A nanobody against a Halieaceae chalcone isomerase domain-containing protein

An arginine on a beta strand is the most distinctive residue of this site on the chalcone isomerase domain-containing protein from a Halieaceae bacterium. It shares the surface with an aspartate, several polar side chains and a set of aliphatic and aromatic residues. All structures and effects on binding described here are computed, not measured.

Target sequence: MKTQYILTFLWLLMATVALADSPPVAERGSGLSLSADVSPAEPDALQLAVEIWPLVGTARLKVLFWEVYDSQLFTPSGSWQGEAPYQLSLRYLRDIPASKLVEETDKAWRQQGRSHPKQNEWLEQLNAMWPDIARGDNLVFALNAKGQSAFWFNGRPIGGIEDRDFGALFGGIWLDQDSPRPELRKQLVGLN

Starting nanobody, numbered sequentially rather than by an antibody scheme: EVQLLESGGGEVQPGGSLRLSCAASGFDSIVFYSSWYRQAPGKQREWVSEINIGGGITYAESVKGRFTISRDNAKNTLYLQMSSLRAEDTAVYYCAKYDYGVNLRFVKHWGQGTLVTVKP

Predicted structure:
């Protein structure tokens, strides 16, 4: 995708992130005391949360002078083989409303020329699932080899979208060859 | 066992400078973030600055231009150079380091803190 789309996309993100004072980290740390127990009936994607995988790559997303998040990719081998399973970790450097994360997801799919009949349903589910982001918050997307996926927020599982097409399309925003952020992708997959 | 030991705190006049150090030991995994926090009396602990594994740095707005975070990887030591100190910088300063743990989260490890007092 063209640099102009990335800059326009990310500029809107930065323009709409009204900079209230960063909340104290201790308050977010306190929110991490929620139960981490997972029912045995949970999807296989939740089992990925108990394994520590080696790092493949890390990259920081910058838009003009704004630093938005650090990203890390983890796979069982520590290398990118072009496919699941993997864990994609985003640790945010700024406050971002959940509605803006959803808006940017939609924009990324349009930039990739992707259309799915359930896209609007998925965006509504993400908006309901994702909390507002504060600086230092960590959102992780995990995808297994069967196409199952789920999200963790600050170590707490917060749900997922069961349609197997979602996982491939969502992770593809960062990891597919047509990623809107090709420099970020290169660093994440270890192609410095 | 992971241990973080801060040093370099003390009393200083307004406008003065101090350099804090945080010596780390006992990590068996990759440290992704190293951060400074502070806690003034009666207030919640607040983030001050952070450096990531690749050397990327961020600062809280209240300290930009006055504080500089740095590290020495050979000595496994994190630093905070504080200058143009003000009364509102009086706090216990804590080092925190984050490795990546189970349940897809960064696990935070704290030091015990070092007191910085800026006297009127």
């Amino acid at each position: 995708m063209k640099t102009q789309y990335i800059l326009t996309f990310l500029w809107l993100l930065m323009a709409t992130v009204a900079l209230a004072d960063s909340p104290p980290v201790a308050e977010r740390g306190s929110g991490l005391s929620l139960s981490a127990d997972v029912s045995p009936a949970e999807p296989d994607a939740l089992q990925l949360a108990v394994e520590i995988w080696p790092l493949v790559g890390t990259a920081r997303l910058k838009v003009l002078f704004w630093e938005v998040y650090d990203s890390q990719l983890f796979t069982p081998s520590g290398s990118w083989q072009g496919e699941a399973p993997y864990q994609l970790s985003l640790r945010y450097l700024r406050d971002i409303p959940a509605s803006k994360l959803v808006e940017e997801t939609d924009k990324a799919w349009r930039q990739q020329g992707r259309s799915h009949p359930k896209q609007n349903e998925w965006l509504e589910q993400l908006n309901a699932m994702w909390p507002d982001i504060a600086r230092g918050d960590n959102l992780v997307f995990a995808l297994n080899a069967k196409g199952q996926s789920a999200f963790w927020f600050n170590g707490r599982p917060i749900g997922g979208i069961e349609d197997r097409d979602f996982g491939a399309l969502f992770g593809g925003i960062w990891l597919d060859q047509d990623s809107p952020r090709p420099e970020l992708r290169k660093q994440l997959v270890g192609l410095n | 066992e992971v241990q973080l030991l801060e040093s370099g705190g003390g009393e200083v006049q307004p406008g003065g400078s101090l350099r804090l150090s945080c010596a780390a030991s006992g990590f068996d995994s990759i440290v992704f973030y190293s951060s400074w926090y502070r806690q003034a009396p009666g207030k919640q602990r607040e983030w001050v600055s952070e450096i990531n594994i690749g050397g990327g740095i961020t600062y809280a707005e209240s300290v930009k231009g006055r504080f500089t975070i740095s590290r020495d990887n050979a000595k496994n030591t994190l630093y905070l150079q504080m200058s143009s100190l003000r009364a509102e910088d009086t706090a216990v300063y804590y080092c925190a380091k984050y490795d990546y743990g189970v349940n897809l989260r960064f696990v935070k490890h704290w030091g015990q803190g070092t007191l910085v007092t800026v006297k009127p």

That arginine, target Arg91, begins in a salt bridge with binder Glu50, with binder Tyr33 and Phe106 lying against it. Binder Tyr33 and Asn52 hydrogen-bond to target Asp70, while Trp47 in the binder's framework rests on target Arg135. This design is the current lead at the outset, and each candidate is built on the current lead and compared with it.

Following p.Tyr100Val + p.Arg105Lys, the complex shows severely impaired predicted binding, and the lead stands. In the lead's CDR3, Tyr100 rests on target Phe74, and Arg105 lies along the target loop at Asn154 and Gly155. Valine has less reach than tyrosine, and lysine lacks arginine's flat guanidinium group. The candidate cannot be placed reliably on the target, and either mutation could be responsible.

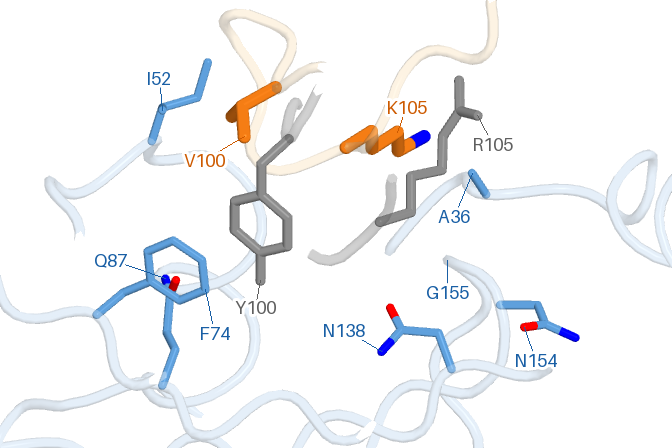
The p.Tyr100Val + p.Arg105Lys candidate is laid onto the earlier pose, with old side chains gray, new ones orange and target residues, including Phe74, Asn154 and Gly155, blue. Each close-up shows one of several predicted models, with close polar atoms joined by dashes; the text follows the consensus of the predictions, so the two can differ.

With p.Tyr98Glu + p.Gly101Ser introduced, predicted affinity rises, and this candidate becomes the current lead. In CDR3, Tyr98 only grazes target Arg91, whereas Glu98 forms a salt bridge with it. Binder residue 101 brushes target Ile52 as either glycine or serine. The charge pair is the likelier explanation, although the mutations are not tested separately.

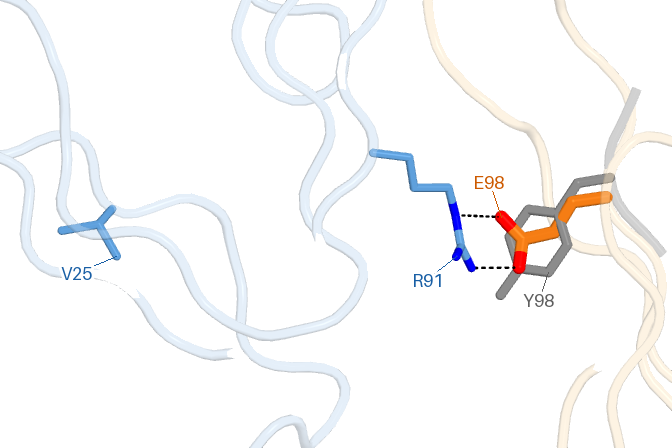
The p.Tyr98Glu mutation is shown with target Val25 and Arg91.

Modelling p.Tyr33Arg + p.Leu104Lys suggests far poorer binding, so neither mutation is kept. In the lead, Tyr33 of CDR1 hydrogen-bonds to target Asp70 and Gln72, and Leu104 of CDR3 sits against target Ala49, Val140 and Trp152. No dependable pose emerges for the candidate. Positive charge is presumably unwelcome beside target Arg91, on the nonpolar patch, or in both places.

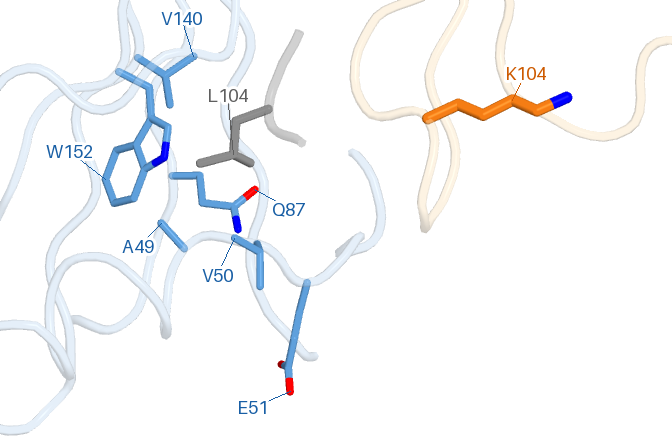
The p.Leu104Lys mutation is laid onto the earlier pose near target Ala49, Val140 and Trp152.

If the binder takes on p.Phe32Trp + p.Glu50Arg, its engagement is expected to be greatly impaired, and the lead is unchanged. Phe32 of CDR1 fits against target Leu55, Gln72 and Phe74, where tryptophan may be too bulky. In CDR2, Arg50 replaces a salt-bridge partner of target Arg91 with a like charge. Both explanations remain inferences, since the candidate finds no convincing pose.

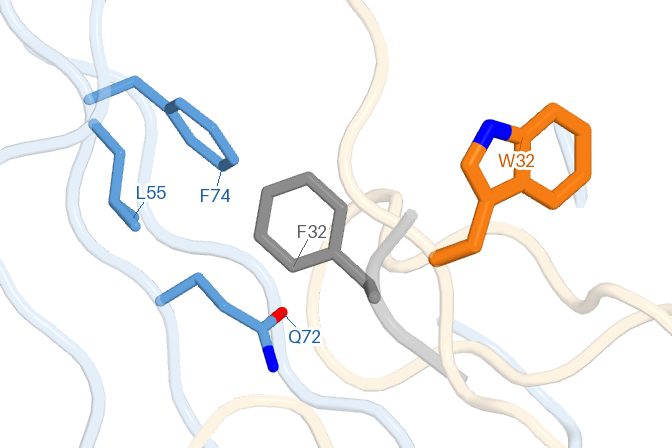
The p.Phe32Trp mutation is laid onto the earlier pose beside target Leu55, Gln72 and Phe74.

The modelled interface after p.Asp28Thr + p.Ser101Gly is more stable, making this the current lead. Residue 28 of CDR1 has no persistent target contact before or after, and the restored glycine in CDR3 skims target Ile52 just as serine does. The contacts do not explain the gain, but the lead evidently can do without Ser101.

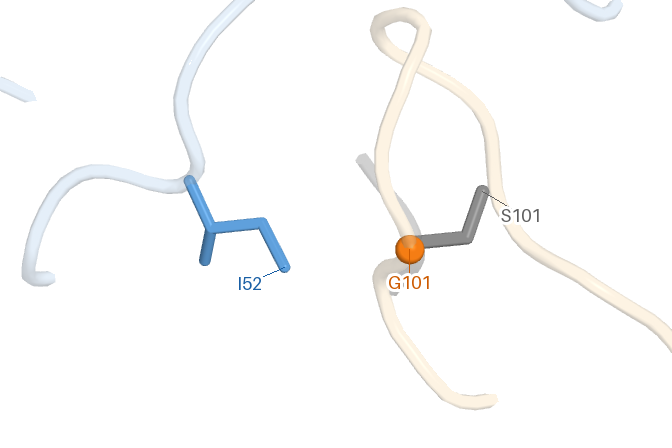
The p.Ser101Gly mutation is shown with target Ile52.

Following p.Gly56Tyr, the complex shows impaired predicted binding, and the mutation is dropped. The new CDR2 ring lies against target Arg60, which glycine hardly reaches, but the binder shifts. Hydrogen bonds appear from binder Thr58 to target Arg60 and from binder Tyr100 to target Gln72 and Ser89. Meanwhile, binder Tyr33 loses its bond to target Gln72, and binder Val102 and Leu104 leave target Ile52 and Trp152, respectively. The new contacts apparently do not repay what the shift costs.

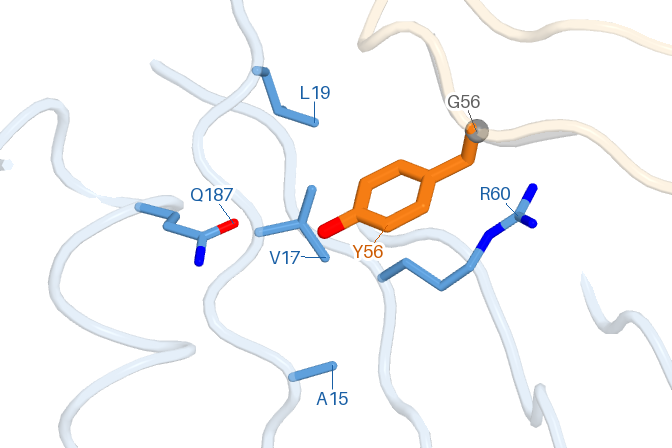
The p.Gly56Tyr mutation is shown near target Arg60, with the old binder laid onto the new pose.

With p.Tyr100Leu introduced, computed affinity rises, and the candidate takes over as the current lead. Leucine keeps this CDR3 position's contact with target Phe74 and adds target Ile52, suggesting that a branched aliphatic side chain suits this nonpolar pair. Its neighbours adjust too. Binder Asn103 settles against target Trp152 and Gly155, hydrogen-bonding to the latter's backbone, while binder Val102 gives up target Ile52 and binder Leu104 gives up target Trp152. Some of the gain may come from this rearrangement.

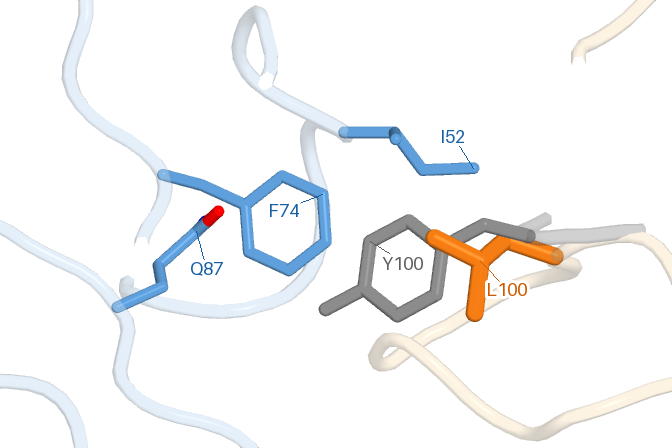
The p.Tyr100Leu mutation is shown with target Ile52, Phe74 and Gln87.

Modelling p.Tyr33Ala suggests far poorer binding, so tyrosine stays. Alanine removes both the hydroxyl available to target Asp70 and Gln72 and the ring that lies against target Asp70 and Arg91. This mutation alone leaves the binder without a reliable pose, which marks Tyr33 as a probable anchor.

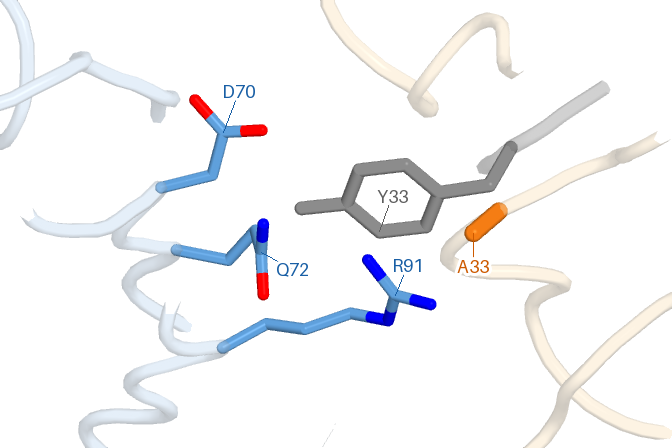
The p.Tyr33Ala mutation is shown with target Asp70, Gln72 and Arg91.

If the binder takes on p.Phe32Tyr + p.Tyr33Gln, its engagement is predicted to be severely impaired, and the lead holds. Tyr32 would bring a hydroxyl toward target Leu55, Gln72 and Phe74, where burying it could be costly. Gln33 can hydrogen-bond but has no ring to offer target Arg91. The candidate's placement is uncertain, and the two effects cannot be separated.

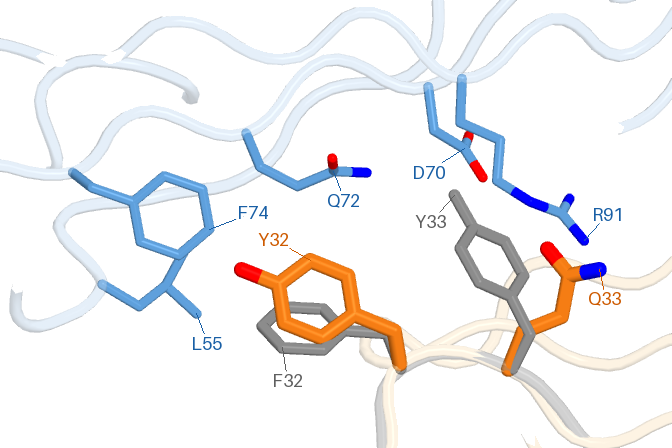
The p.Phe32Tyr + p.Tyr33Gln candidate is laid onto the earlier pose with target Leu55, Asp70, Gln72, Phe74 and Arg91.

The modelled interface after p.Leu104Phe is much less stable, and leucine is retained. In the current lead, Leu104 nestles against target Ile52, Gln87 and Val140, and its backbone hydrogen-bonds to target Asn138. Phenylalanine keeps that packing and also reaches target Ala49 and Phe74, but the backbone bond disappears. Binder Asn103 loses its contact with target Trp152 and its bond to target Gly155, and binder Arg105 comes off target Asn154. The larger ring seems to win its contacts at the expense of the surrounding loop.

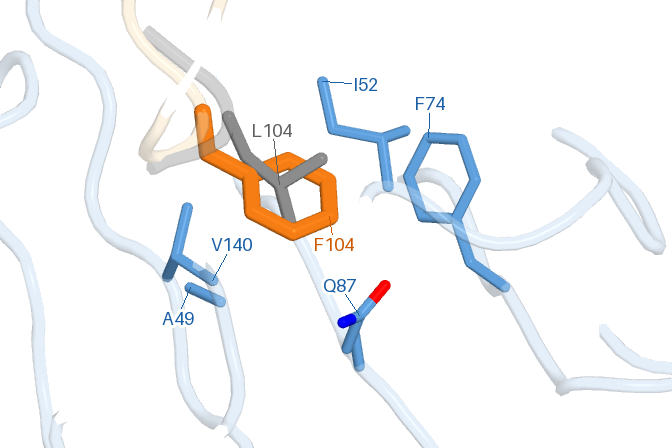
The p.Leu104Phe mutation is shown with target Ala49, Ile52, Phe74, Gln87 and Val140.

Following p.Phe106Leu, the complex shows impaired predicted binding, and the lead stands. Both side chains at this CDR3 position lie against target Arg91 and Asn138, so a change of partners does not explain the loss. A flat aromatic face may suit the arginine better, perhaps through a cation–π interaction that leucine cannot make.

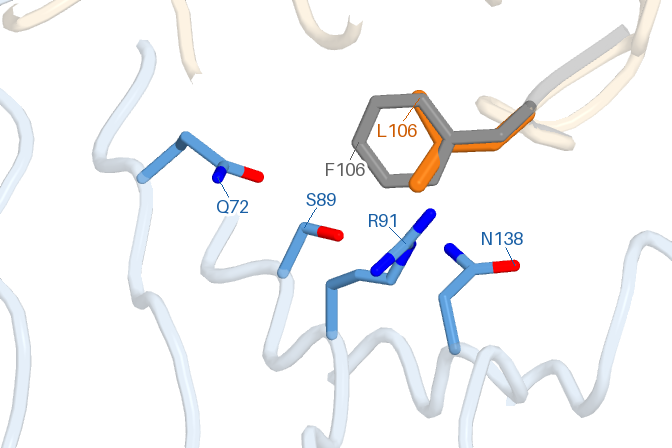
The p.Phe106Leu mutation is shown with target Gln72, Ser89, Arg91 and Asn138.

With p.Phe106Gln introduced, predicted affinity falls sharply, and phenylalanine remains. Where the ring presses on target Arg91 and Asn138, glutamine makes only glancing contact with them and with target Gln72 and Ser89. Binder Leu100 and Leu104 both lose target Ile52, and the Leu104 backbone bond to target Asn138 goes, although binder Asn103 picks up target Val50. Hydrophobic bulk at position 106 probably helps seat the rest of CDR3, which would explain why leucine costs less.

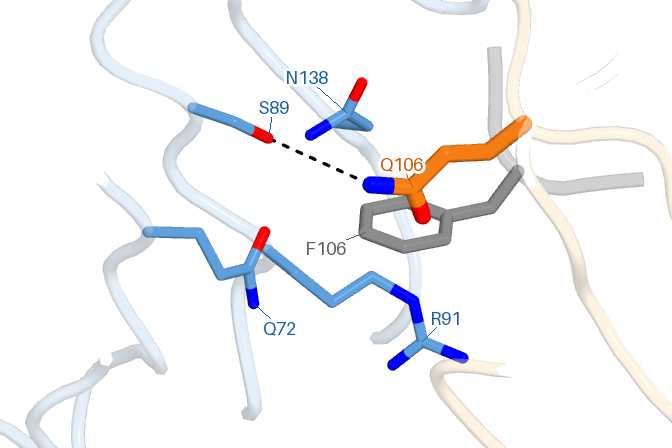
The p.Phe106Gln mutation is shown with target Gln72, Ser89, Arg91 and Asn138.

Modelling p.Phe32Ile suggests much poorer binding, and the candidate is set aside. Isoleucine keeps target Gln72 but loses target Leu55 and Phe74. The binder moves, bringing its Ile53 onto target Leu55, while its Leu104 loses target Ile52 and the bond to target Asn138. Hydrophobicity alone seems insufficient here without the span of the phenyl ring.

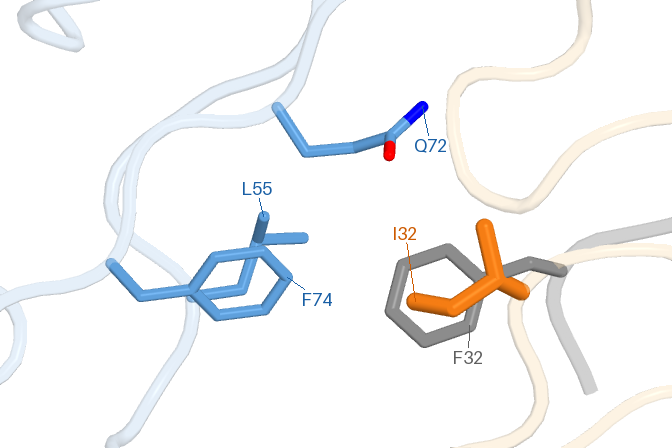
The p.Phe32Ile mutation is shown with target Leu55, Gln72 and Phe74.

If the binder takes on p.Tyr33Gln + p.Phe106Asn, its engagement is expected to be greatly impaired, so neither is carried forward. Both rings that lie against target Arg91 become polar amides, and no trustworthy pose results. This agrees with the single mutations at these positions, though each one's share is unknown.

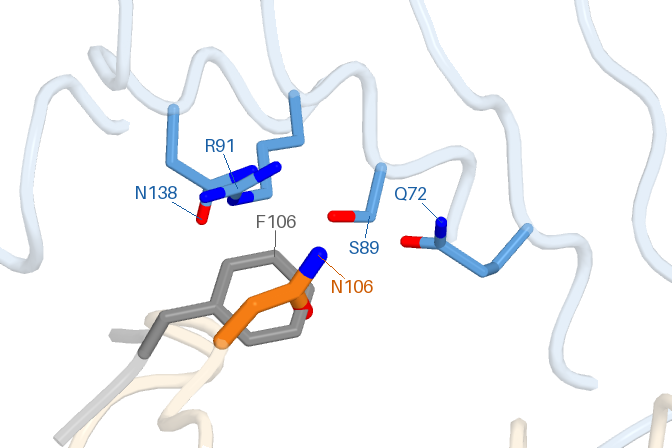
The p.Phe106Asn mutation is shown with target Gln72, Ser89, Arg91 and Asn138.

The computed interface after p.Thr58Tyr + p.Leu100Val is far less stable, and the lead is unchanged. In CDR2, Tyr58 rests on target Arg60, where threonine only skirts target Arg60 and Glu67. In CDR3, the shorter Val100 loses target Phe74 and scarcely reaches target Ile52. Binder Glu50 switches its salt bridge from target Arg91 to Arg60 and ends up near the like charge of target Asp70. Binder Trp47 leaves target Arg135, and binder Asn52 loses its bond to target Asp70. Either mutation might set off this disruption.

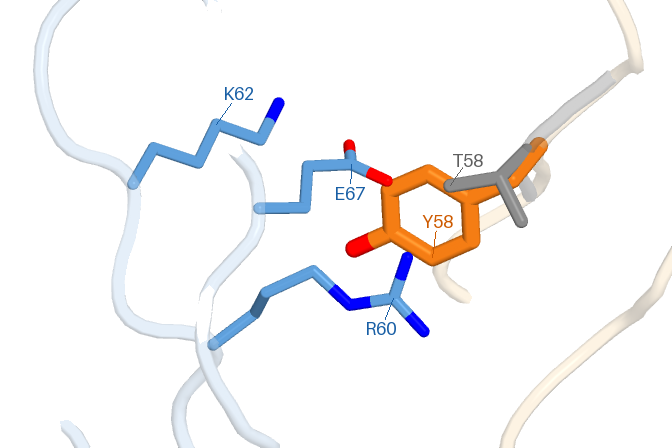
The p.Thr58Tyr mutation is shown with target Arg60, Lys62 and Glu67, with the old binder laid onto the new pose.

The best design of the series carries p.Asp28Thr + p.Tyr98Glu + p.Tyr100Leu, and its predicted binding is far better than the start's, with a confidently modelled interface.

Its sequence: EVQLLESGGGEVQPGGSLRLSCAASGFTSIVFYSSWYRQAPGKQREWVSEINIGGGITYAESVKGRFTISRDNAKNTLYLQMSSLRAEDTAVYYCAKEDLGVNLRFVKHWGQGTLVTVKP

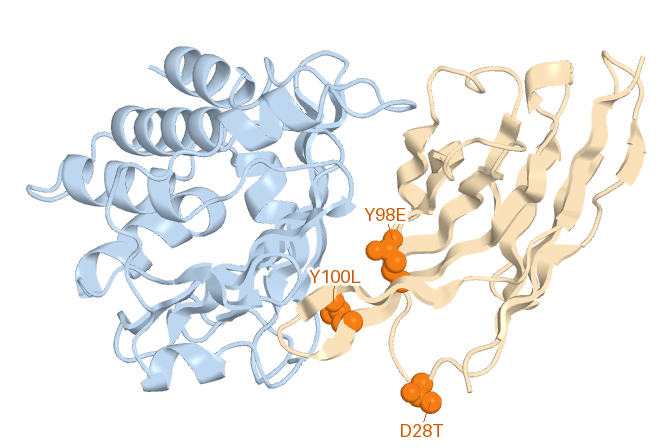
The whole final complex is shown with the target pale blue, the binder pale orange and the side chains that differ from the start as orange spheres.

The predictions favor a binder that surrounds target Arg91 with acids and rings: Glu50 and Glu98 for salt bridges, and Tyr33 and Phe106 for packing. Binder Tyr33 also hydrogen-bonds to target Asp70 and Gln72, with binder Asn52 joining it at Asp70. On the nonpolar surface they favor a close fit, with binder Phe32 spanning target Leu55 and Phe74, binder Leu100 on target Ile52 and Phe74, and binder Leu104 on target Ile52 and Val140. Hydrogen bonds involving the backbone complete the interface, linking binder Ile57, Asn103 and Leu104 to target Arg60, Gly155 and Asn138, respectively.

They disfavor removing the rings at binder positions 32, 33 and 106, or adding one at 56 or 104. Positive charge at binder positions 33, 50 or 104 and valine at 100 also look worth avoiding, though these appear only in paired mutations. On this target, extra contacts from a bigger side chain seem to count for little when they displace the ones already in place.